# Design review of a nanobody against a Myxococcia flavin-dependent oxidoreductase

The surface covered by this nanobody, on an LLM class flavin-dependent oxidoreductase from Myxococcia, was formed mainly of helices and loops, with a few strand residues. It was rich in aromatic and aliphatic side chains, with polar groups scattered among them.

Target sequence: MVESIQAASRWADGLCGFSFGPSAAEMDLQFEAARRAWDERGRPTPWLGTGFWYAIGPNAREQLDAYLDRYLNFMAPVARENVKQICVATSPRALKDAVQQAKDSGADDVLLVPTTADPDDVHRVTDILG

Starting nanobody: QVQLVESGGGLVQAGGSLRLSCTASGRILSSGIWAWFRQAPGKEREFLATVIGFYDFTYYMDSVKGRFTISRDKGKNTVYLQMDSLKPEDTAVYYCTAKEGPFDDPLYWGQGTQVTVSS

Computed backbone of the complex, before any changes:
Amino acid sequence: MVESIQAASRWADGLCGFSFGPSAAEMDLQFEAARRAWDERGRPTPWLGTGFWYAIGPNAREQLDAYLDRYLNFMAPVARENVKQICVATSPRALKDAVQQAKDSGADDVLLVPTTADPDDVHRVTDILG
Amino acid sequence: QVQLVESGGGLVQAGGSLRLSCTASGRILSSGIWAWFRQAPGKEREFLATVIGFYDFTYYMDSVKGRFTISRDKGKNTVYLQMDSLKPEDTAVYYCTAKEGPFDDPLYWGQGTQVTVSS
Repeated sequence: MVESIQAASRWADGLCGFSFGPSAAEMDLQFEAARRAWDERGRPTPWLGTGFWYAIGPNAREQLDAYLDRYLNFMAPVARENVKQICVATSPRALKDAVQQAKDSGADDVLLVPTTADPDDVHRVTDILG
Repeated sequence: QVQLVESGGGLVQAGGSLRLSCTASGRILSSGIWAWFRQAPGKEREFLATVIGFYDFTYYMDSVKGRFTISRDKGKNTVYLQMDSLKPEDTAVYYCTAKEGPFDDPLYWGQGTQVTVSS
């Protein structure tokens, strides 16, 4: 795994990022920085990946929030509440929109990071995205 | 394995300023999570501020909001804490922390740097 975009441009074929929203603005900035770094080295256009946290199902918002409480437990509760506000992939529509935003920003692959161990949510993702 | 090294601590008079730096020796993704904590003698470790993701989302606890600024240099794998209008109550060991990315990554801790604010 690479430490920075500039370091990766010296030896990797591409970059796999992560978007906390997800956010089109965040993905656009990441991918443009990667394209610029590879171009400055005279290398071909990089392979671009991204990923984001998601939850689907009848308790999606609660389940994503519970995951963030565990993952970010080092933060004060009020700080975790702020992070929860930016993590929005909590419905089939939000998930489809997020994947499309990643593709529109130029992602070659999208890693969907589940926030539950329920295998039914994985199957639902497959149905939602085709 | 990531190692975090803080610097910039020291003795300063009340009302003064300091800038702390923290550099990672290993991988922290540009989308990683950085935070600052402090621990005063006899008190529990206190979360102060965080900077998250490539878009640099920031959050500050009320005790430091408006006086401290967290920022980072993604090219140098470094996070900063600019501390202005320092008070004797800010005297503590300051710790940098980071998570590499969004998965089951450990929270890495620096060794800490002492900040002493004299009245």

All structures and binding effects were computed, and none was measured. Numbering runs sequentially along each chain, without an antibody scheme, and residues are the binder's unless marked as the target's. Each round mutated the reference, meaning the best design up to that point.

## Round 1: methionine in place of Ile33

Ile33, in CDR1, rested against target Phe20. The methionine variant's predicted binding was far weaker than the reference's. No reliable pose emerged, so a need for compact, branched isoleucine here is only an inference.

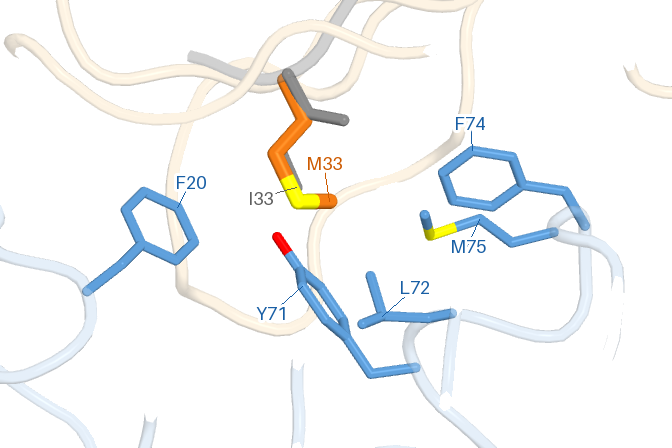
Methionine (orange) in place of Ile33 (gray), with target residues in blue, including Phe20, Tyr71 and Phe74. Each close-up shows one of several predicted models, with close polar atoms joined by dashes; the text counts only contacts that most of the models share.

## Round 2: tryptophan in place of Gly26, histidine in place of Phe103

Gly26 in CDR1 grazed target Glu3. Phe103 in CDR3 touched target Leu111 and Val113, and its backbone hydrogen-bonded to target Tyr71. After both mutations, the binder showed a predicted loss in affinity. It could not be placed with confidence, leaving either added bulk or added polarity as a possible cause.

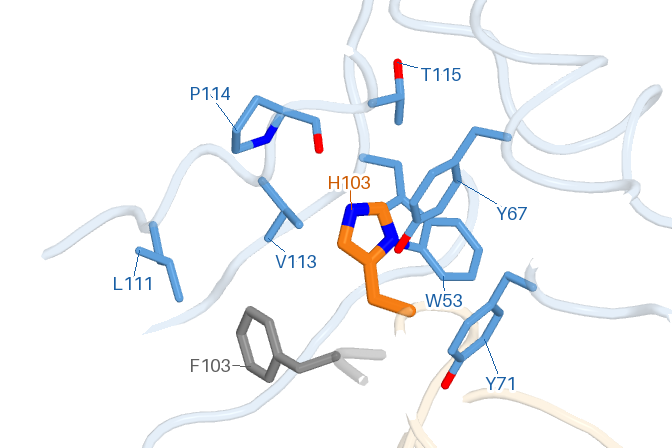
Histidine in place of Phe103, overlaid on the reference pose near target Tyr71, Leu111 and Val113.

## Round 3: leucine in place of Phe57, arginine in place of Leu107

Phe57 in CDR2 lay against target Asn82 and Ile86, and Leu107 in CDR3 against target Phe74. The prediction was a probable impairment. The binder adopted a different pose, with Leu57 on target Phe18 and Phe20 and Arg107 still on target Phe74. The original hydrophobic pair may have helped set the orientation.

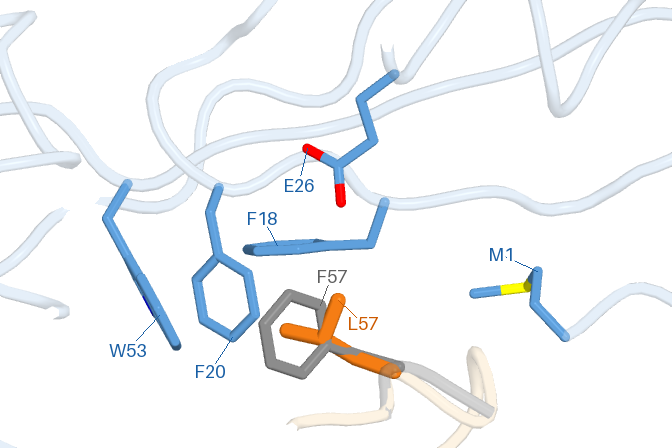
Leucine in place of Phe57 near target Phe18 and Phe20, with the old binder overlaid on the new pose.

## Round 4: threonine in place of Ile33

Ile33, the neighbour of target Phe20, became smaller and polar. Modelled binding was weaker than the reference's. In a shifted pose, Thr33 hydrogen-bonded to target Tyr71 and touched target Phe74, while Ser31 left target Phe18 and Ile52 left target Met75. Taken with the methionine result, this suggested that both shape and hydrophobicity mattered.

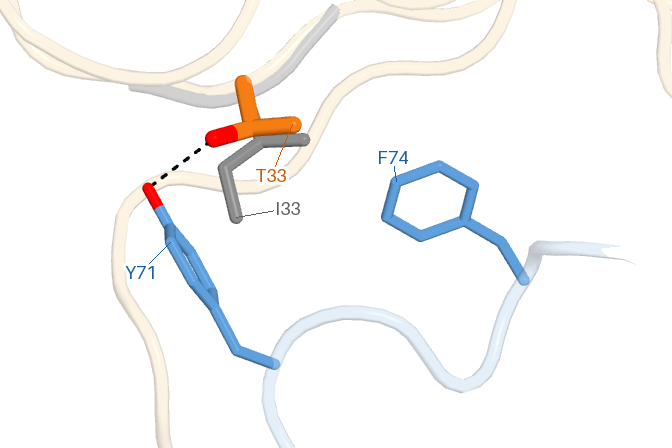
Threonine in place of Ile33 near target Tyr71 and Phe74, with the old binder overlaid on the new pose.

## Round 5: leucine in place of Phe103, phenylalanine in place of Leu107

Phe103 had covered target Leu111 and Val113, and Leu107 had met target Phe74. The swap brought a large loss in predicted affinity. No dependable pose explained it, but preserving the overall composition of CDR3 was evidently insufficient.

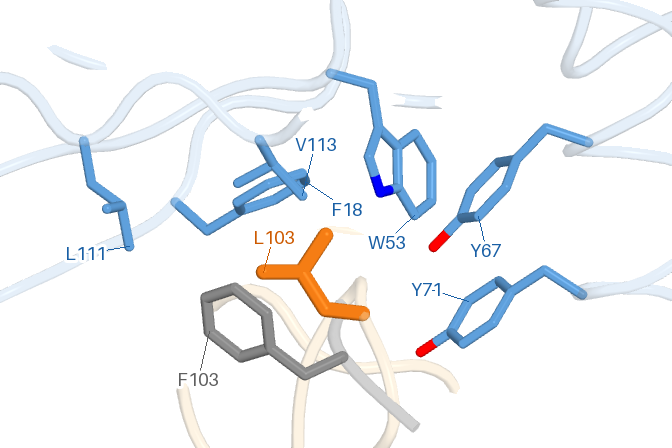
Leucine in place of Phe103, overlaid on the reference pose near target Trp53, Leu111 and Val113.

## Round 6: tyrosine in place of Ala35, glutamine in place of Gly101

Ala35 in CDR1 brushed target Phe74, and the backbone of Gly101 in CDR3 hydrogen-bonded to target Tyr71. A severe impairment was predicted. The pose was uncertain, and either larger side chain might have crowded the target's aromatic rings.

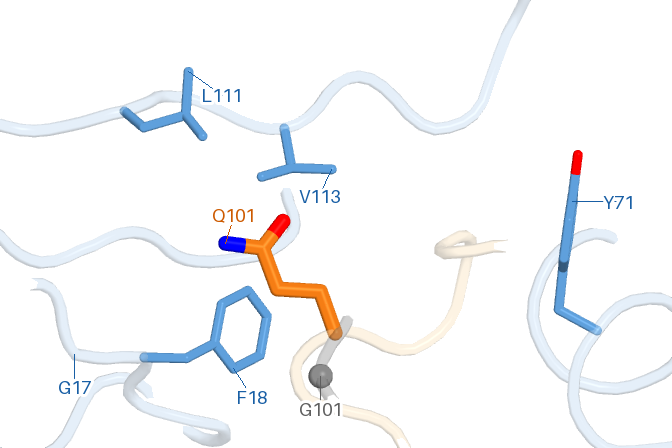
Glutamine in place of Gly101, with target Phe18, Tyr71 and Val113.

## Round 7: serine in place of Ile28, alanine in place of Gly32

In CDR1, Ile28 just reached target Glu3, while Gly32 had no lasting contact. This variant's computed binding was weaker than the reference's. Ser28 grazed target Ser4 and Ile5, and Ala32 grazed target Phe20. The pose shifted, separating Ser31 from target Phe18 and breaking the backbone hydrogen bond between Phe54 and target Glu26, which may explain the decline.

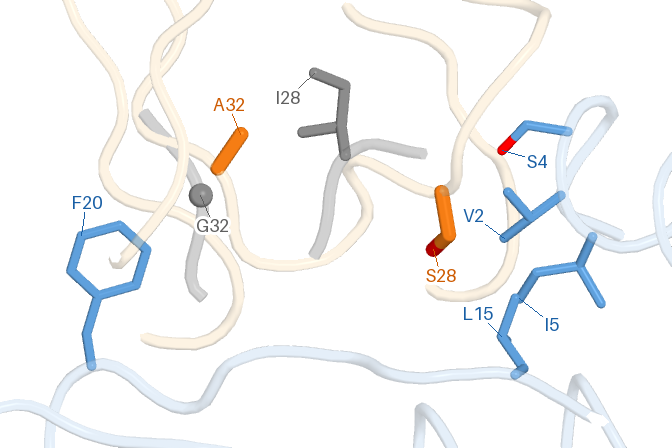
Serine and alanine in place of Ile28 and Gly32 near target Ser4, Ile5 and Phe20, with the old binder overlaid on the new pose.

## Round 8: tyrosine in place of Gly53, isoleucine in place of Phe54

In CDR2, Gly53 skimmed target Phe20 and Glu26, while Phe54 spanned target Ile5, Glu26, Leu29 and Gln30. Expected affinity fell after these mutations. Tyr53 found no stable partner, and Ile54 kept only target Glu26. New hydrogen bonds from Tyr55 apparently did not make up for the reduced helix coverage.

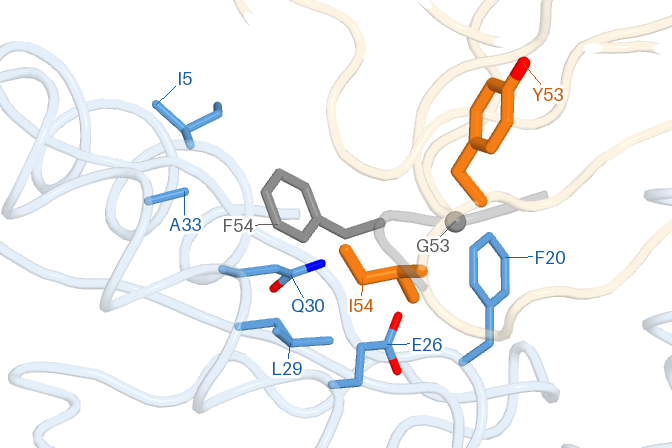
Tyrosine and isoleucine in place of Gly53 and Phe54, with target Glu26, Leu29 and Gln30.

## Round 9: serine in place of Asp56

Asp56 in CDR2 had no consistent contact with the target. The prediction was a probable improvement, and the variant became the reference. Ser56 likewise lacked a partner, although Phe57 gained target Val83 and Tyr55 lost target Ala25. These contacts explained little; removing a negative charge may have eased repulsion from target Glu26.

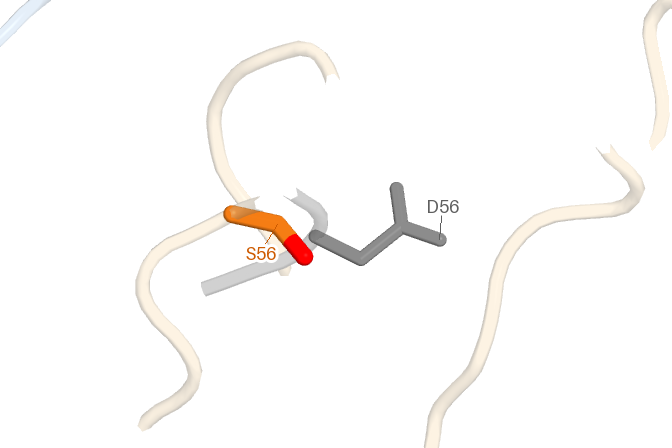
Serine in place of Asp56, with no target residue close enough to draw.

## Round 10: threonine in place of Ile28, isoleucine in place of Ser30

Ile28 now brushed target Ser4, and Ser30, also in CDR1, hydrogen-bonded to target Gln30. Predicted binding was on par with the reference, which was kept. Thr28 hydrogen-bonded to the backbone of target Glu3, Ile30 met target Leu15, and Ser31 took over the bond to target Gln30. Phe103 lost target Val113, so gains and losses perhaps cancelled.

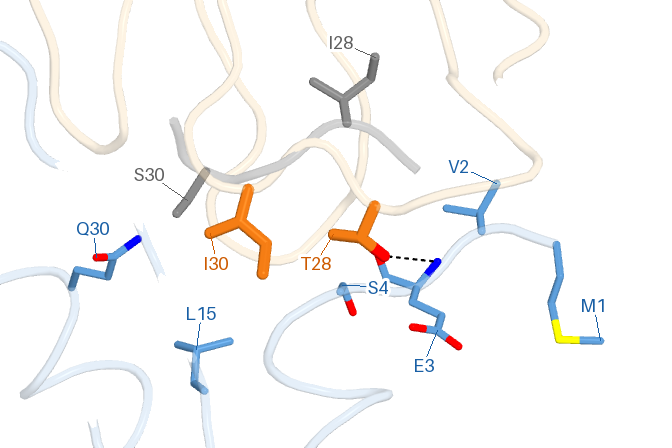
Threonine and isoleucine in place of Ile28 and Ser30, with target Glu3, Leu15 and Gln30.

## Round 11: tryptophan in place of Phe54, leucine in place of Phe57

Phe54 lay across target Ile5, Leu29, Gln30 and Ala33, and Phe57 across target Asn82, Val83 and Ile86. The mutated binder showed a loss in modelled affinity. Trp54 gave up target Ile5 and the backbone bond to target Glu26, while Leu57 scarcely reached target Ile86. Phenylalanine probably fitted better at one or both sites.

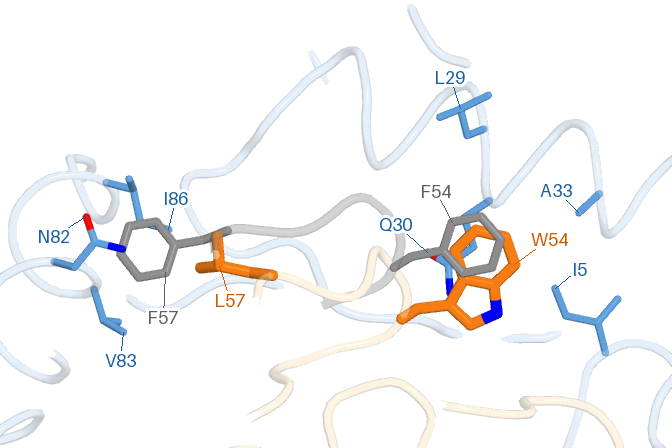
Tryptophan and leucine in place of Phe54 and Phe57, with target Leu29, Gln30 and Ile86.

## Round 12: isoleucine in place of Ser30

Ser30, hydrogen-bonded to target Gln30, was this time changed alone. The computed result was a probable wash, and the reference stood. Ile30 touched target Val2 and Leu15, while Ser31 bonded to target Gln30 and the backbone of target Phe18, plausibly compensating for the missing hydroxyl.

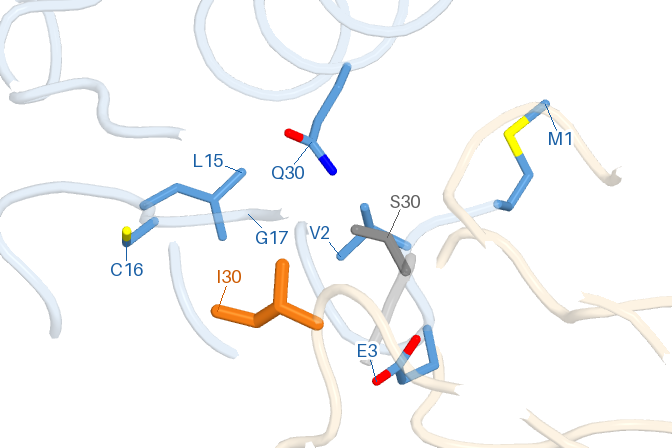
Isoleucine in place of Ser30, with target Val2, Leu15 and Gln30.

## Round 13: arginine in place of Ser31, histidine in place of Tyr59

Ser31 in CDR1 touched target Phe18, and Tyr59 in CDR2 rested on target Val78, Ala79 and Asn82. Expected binding roughly matched the reference's, and neither mutation was kept. Arg31 added target Gly17, while His59 held target Val78 and Ala79 and hydrogen-bonded to target Asn82. Both seemed to preserve their predecessors' roles.

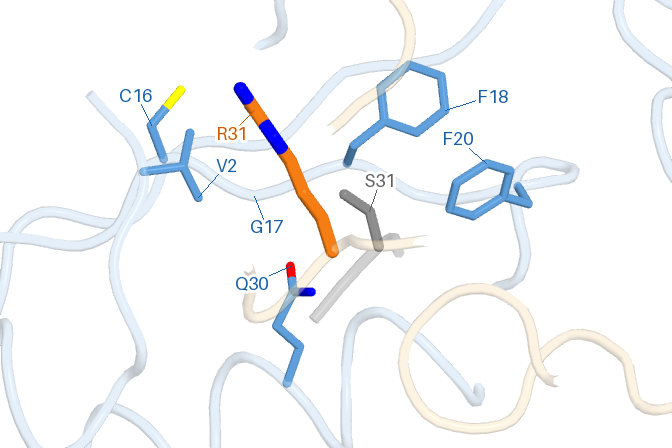
Arginine in place of Ser31, with target Gly17, Phe18 and Gln30.

## Round 14: serine in place of Gly32, glycine in place of Lys99

Gly32 had no regular partner, whereas Lys99 in CDR3 lay against target Tyr71 and Phe74. Predicted affinity dropped steeply after the change. No trustworthy pose remained. Removing lysine's long chain may have uncovered the two rings, or position 32 may have needed glycine, as round 7 also allowed.

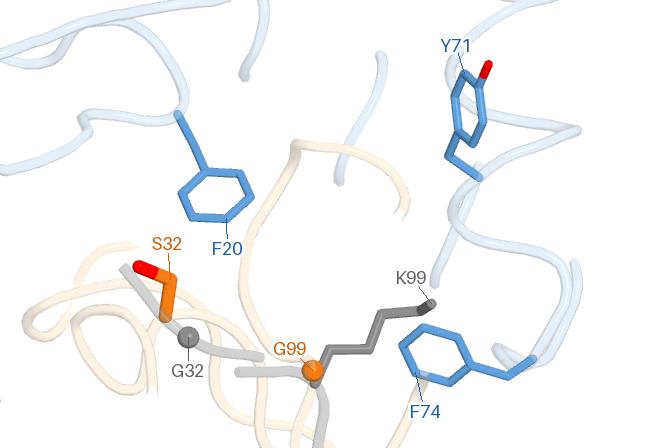
Serine and glycine in place of Gly32 and Lys99, with target Phe20, Tyr71 and Phe74.

## Round 15: leucine in place of Ile52, valine in place of Gly101

Ile52 in CDR2 contacted target Phe20, Met75 and Val83, while Gly101 offered only its backbone bond to target Tyr71. An improvement was predicted, and both mutations entered the reference. Leu52 kept the same partners. Val101 nestled among target Phe18, Phe20, Trp53 and Tyr71, and the backbone of Glu100 now bonded to that tyrosine. Filling this aromatic pocket was a plausible cause, though neither mutation was tested alone.

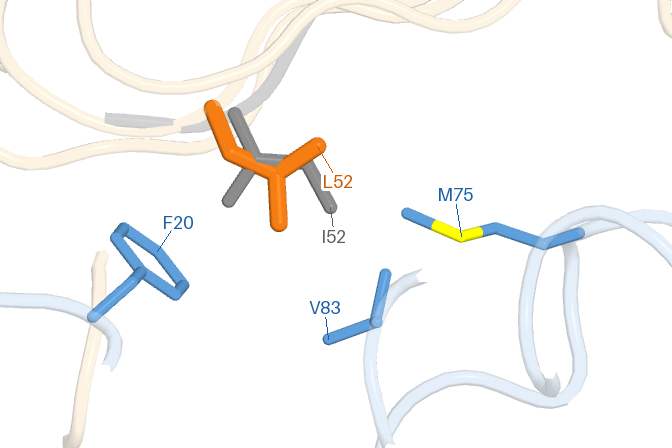
Leucine in place of Ile52, with target Phe20, Met75 and Val83.

## Round 16: isoleucine in place of Ser30

In this reference, Ser30 only skimmed target Ser4, Ile5, Leu15 and Gln30. Modelled binding was again about level, so serine stayed. Ile30 met target Leu15 and Ile28 gained target Glu3, contacts that apparently added little.

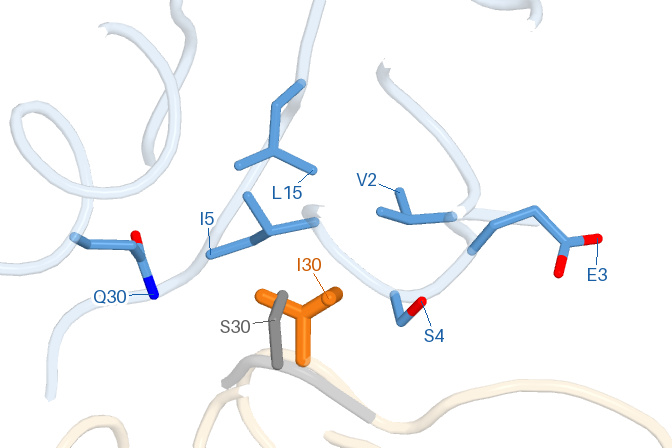
Isoleucine in place of Ser30, with target Glu3, Ile5 and Leu15.

## Round 17: asparagine in place of Val101, alanine in place of Leu107

Val101 occupied the aromatic pocket, and Leu107 leaned on target Phe74. With both replaced, the binder showed a large loss in computed affinity. Asn101 made only a backbone bond to target Tyr71, and Ala107 had no persistent contact. Lost hydrophobic packing at either or both sites was the likely reason.

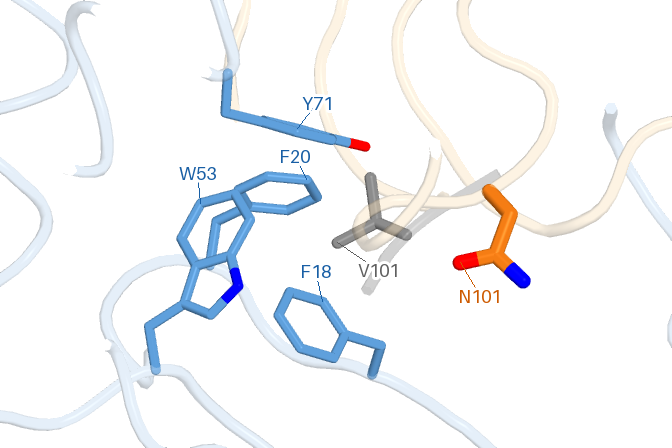
Asparagine in place of Val101, with target Phe18, Phe20, Trp53 and Tyr71.

## Round 18: asparagine in place of Ile28, glycine in place of Tyr55

Ile28 touched target Ser4 and Ala7, while Tyr55 in CDR2 no longer had a steady partner. The pair was predicted to be an improvement and was carried forward. Asn28 retained target Ser4, Gly55 remained unengaged, and Phe47 and Phe54 each lost an interaction. The contacts did not explain the gain.

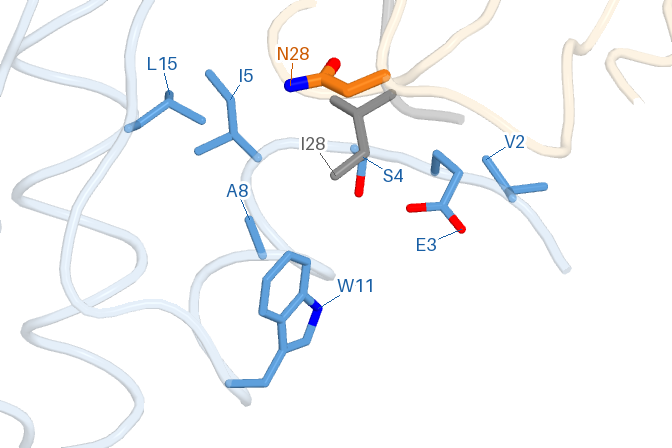
Asparagine in place of Ile28, with target Glu3, Ser4 and Ile5.

## The resulting design

The round 18 variant was the best overall, with far stronger predicted binding than the start. It carried Asn28, Leu52, Gly55, Ser56 and Val101. In its confidently modelled interface, Ser56 hydrogen-bonded to target Glu26.

Final nanobody: QVQLVESGGGLVQAGGSLRLSCTASGRNLSSGIWAWFRQAPGKEREFLATVLGFGSFTYYMDSVKGRFTISRDKGKNTVYLQMDSLKPEDTAVYYCTAKEVPFDDPLYWGQGTQVTVSS

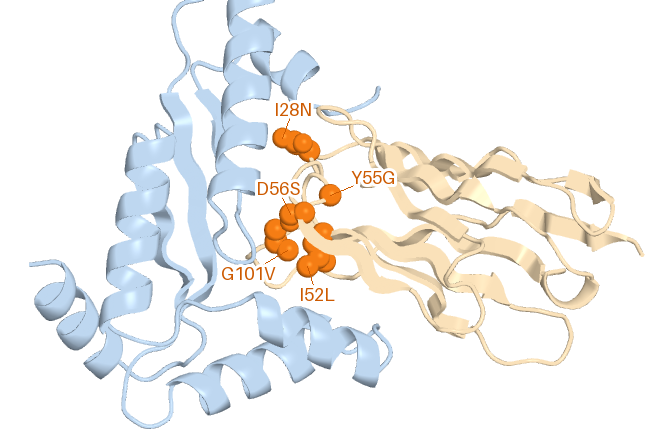
The final complex, with the target pale blue, the binder pale orange and side chains that differ from the start as orange spheres.

## What this target wants from a binder

The predictions favored close hydrophobic packing on target Phe18, Phe20, Tyr71 and Phe74. This came from branched side chains at Ile33, Leu52, Val101 and Leu107 and the long chain of Lys99, supported by CDR3 backbone hydrogen bonds to target Tyr71. Framework Phe37 and Phe47 covered target Phe74 and Met75 but were never varied.

They also favored keeping phenylalanine at 54 and 57 against the target's helices, along with Phe103 and Gly32, and adopting Asn28 with Gly55, although all this evidence came from paired mutations. Neutral serine was preferred to aspartate at 56, while positions 30, 31 and 59 tolerated the replacements tried.

The predictions argued against methionine or threonine at 33, and against combinations that put a polar amide at 101, removed the side chain at 99 or replaced Leu107.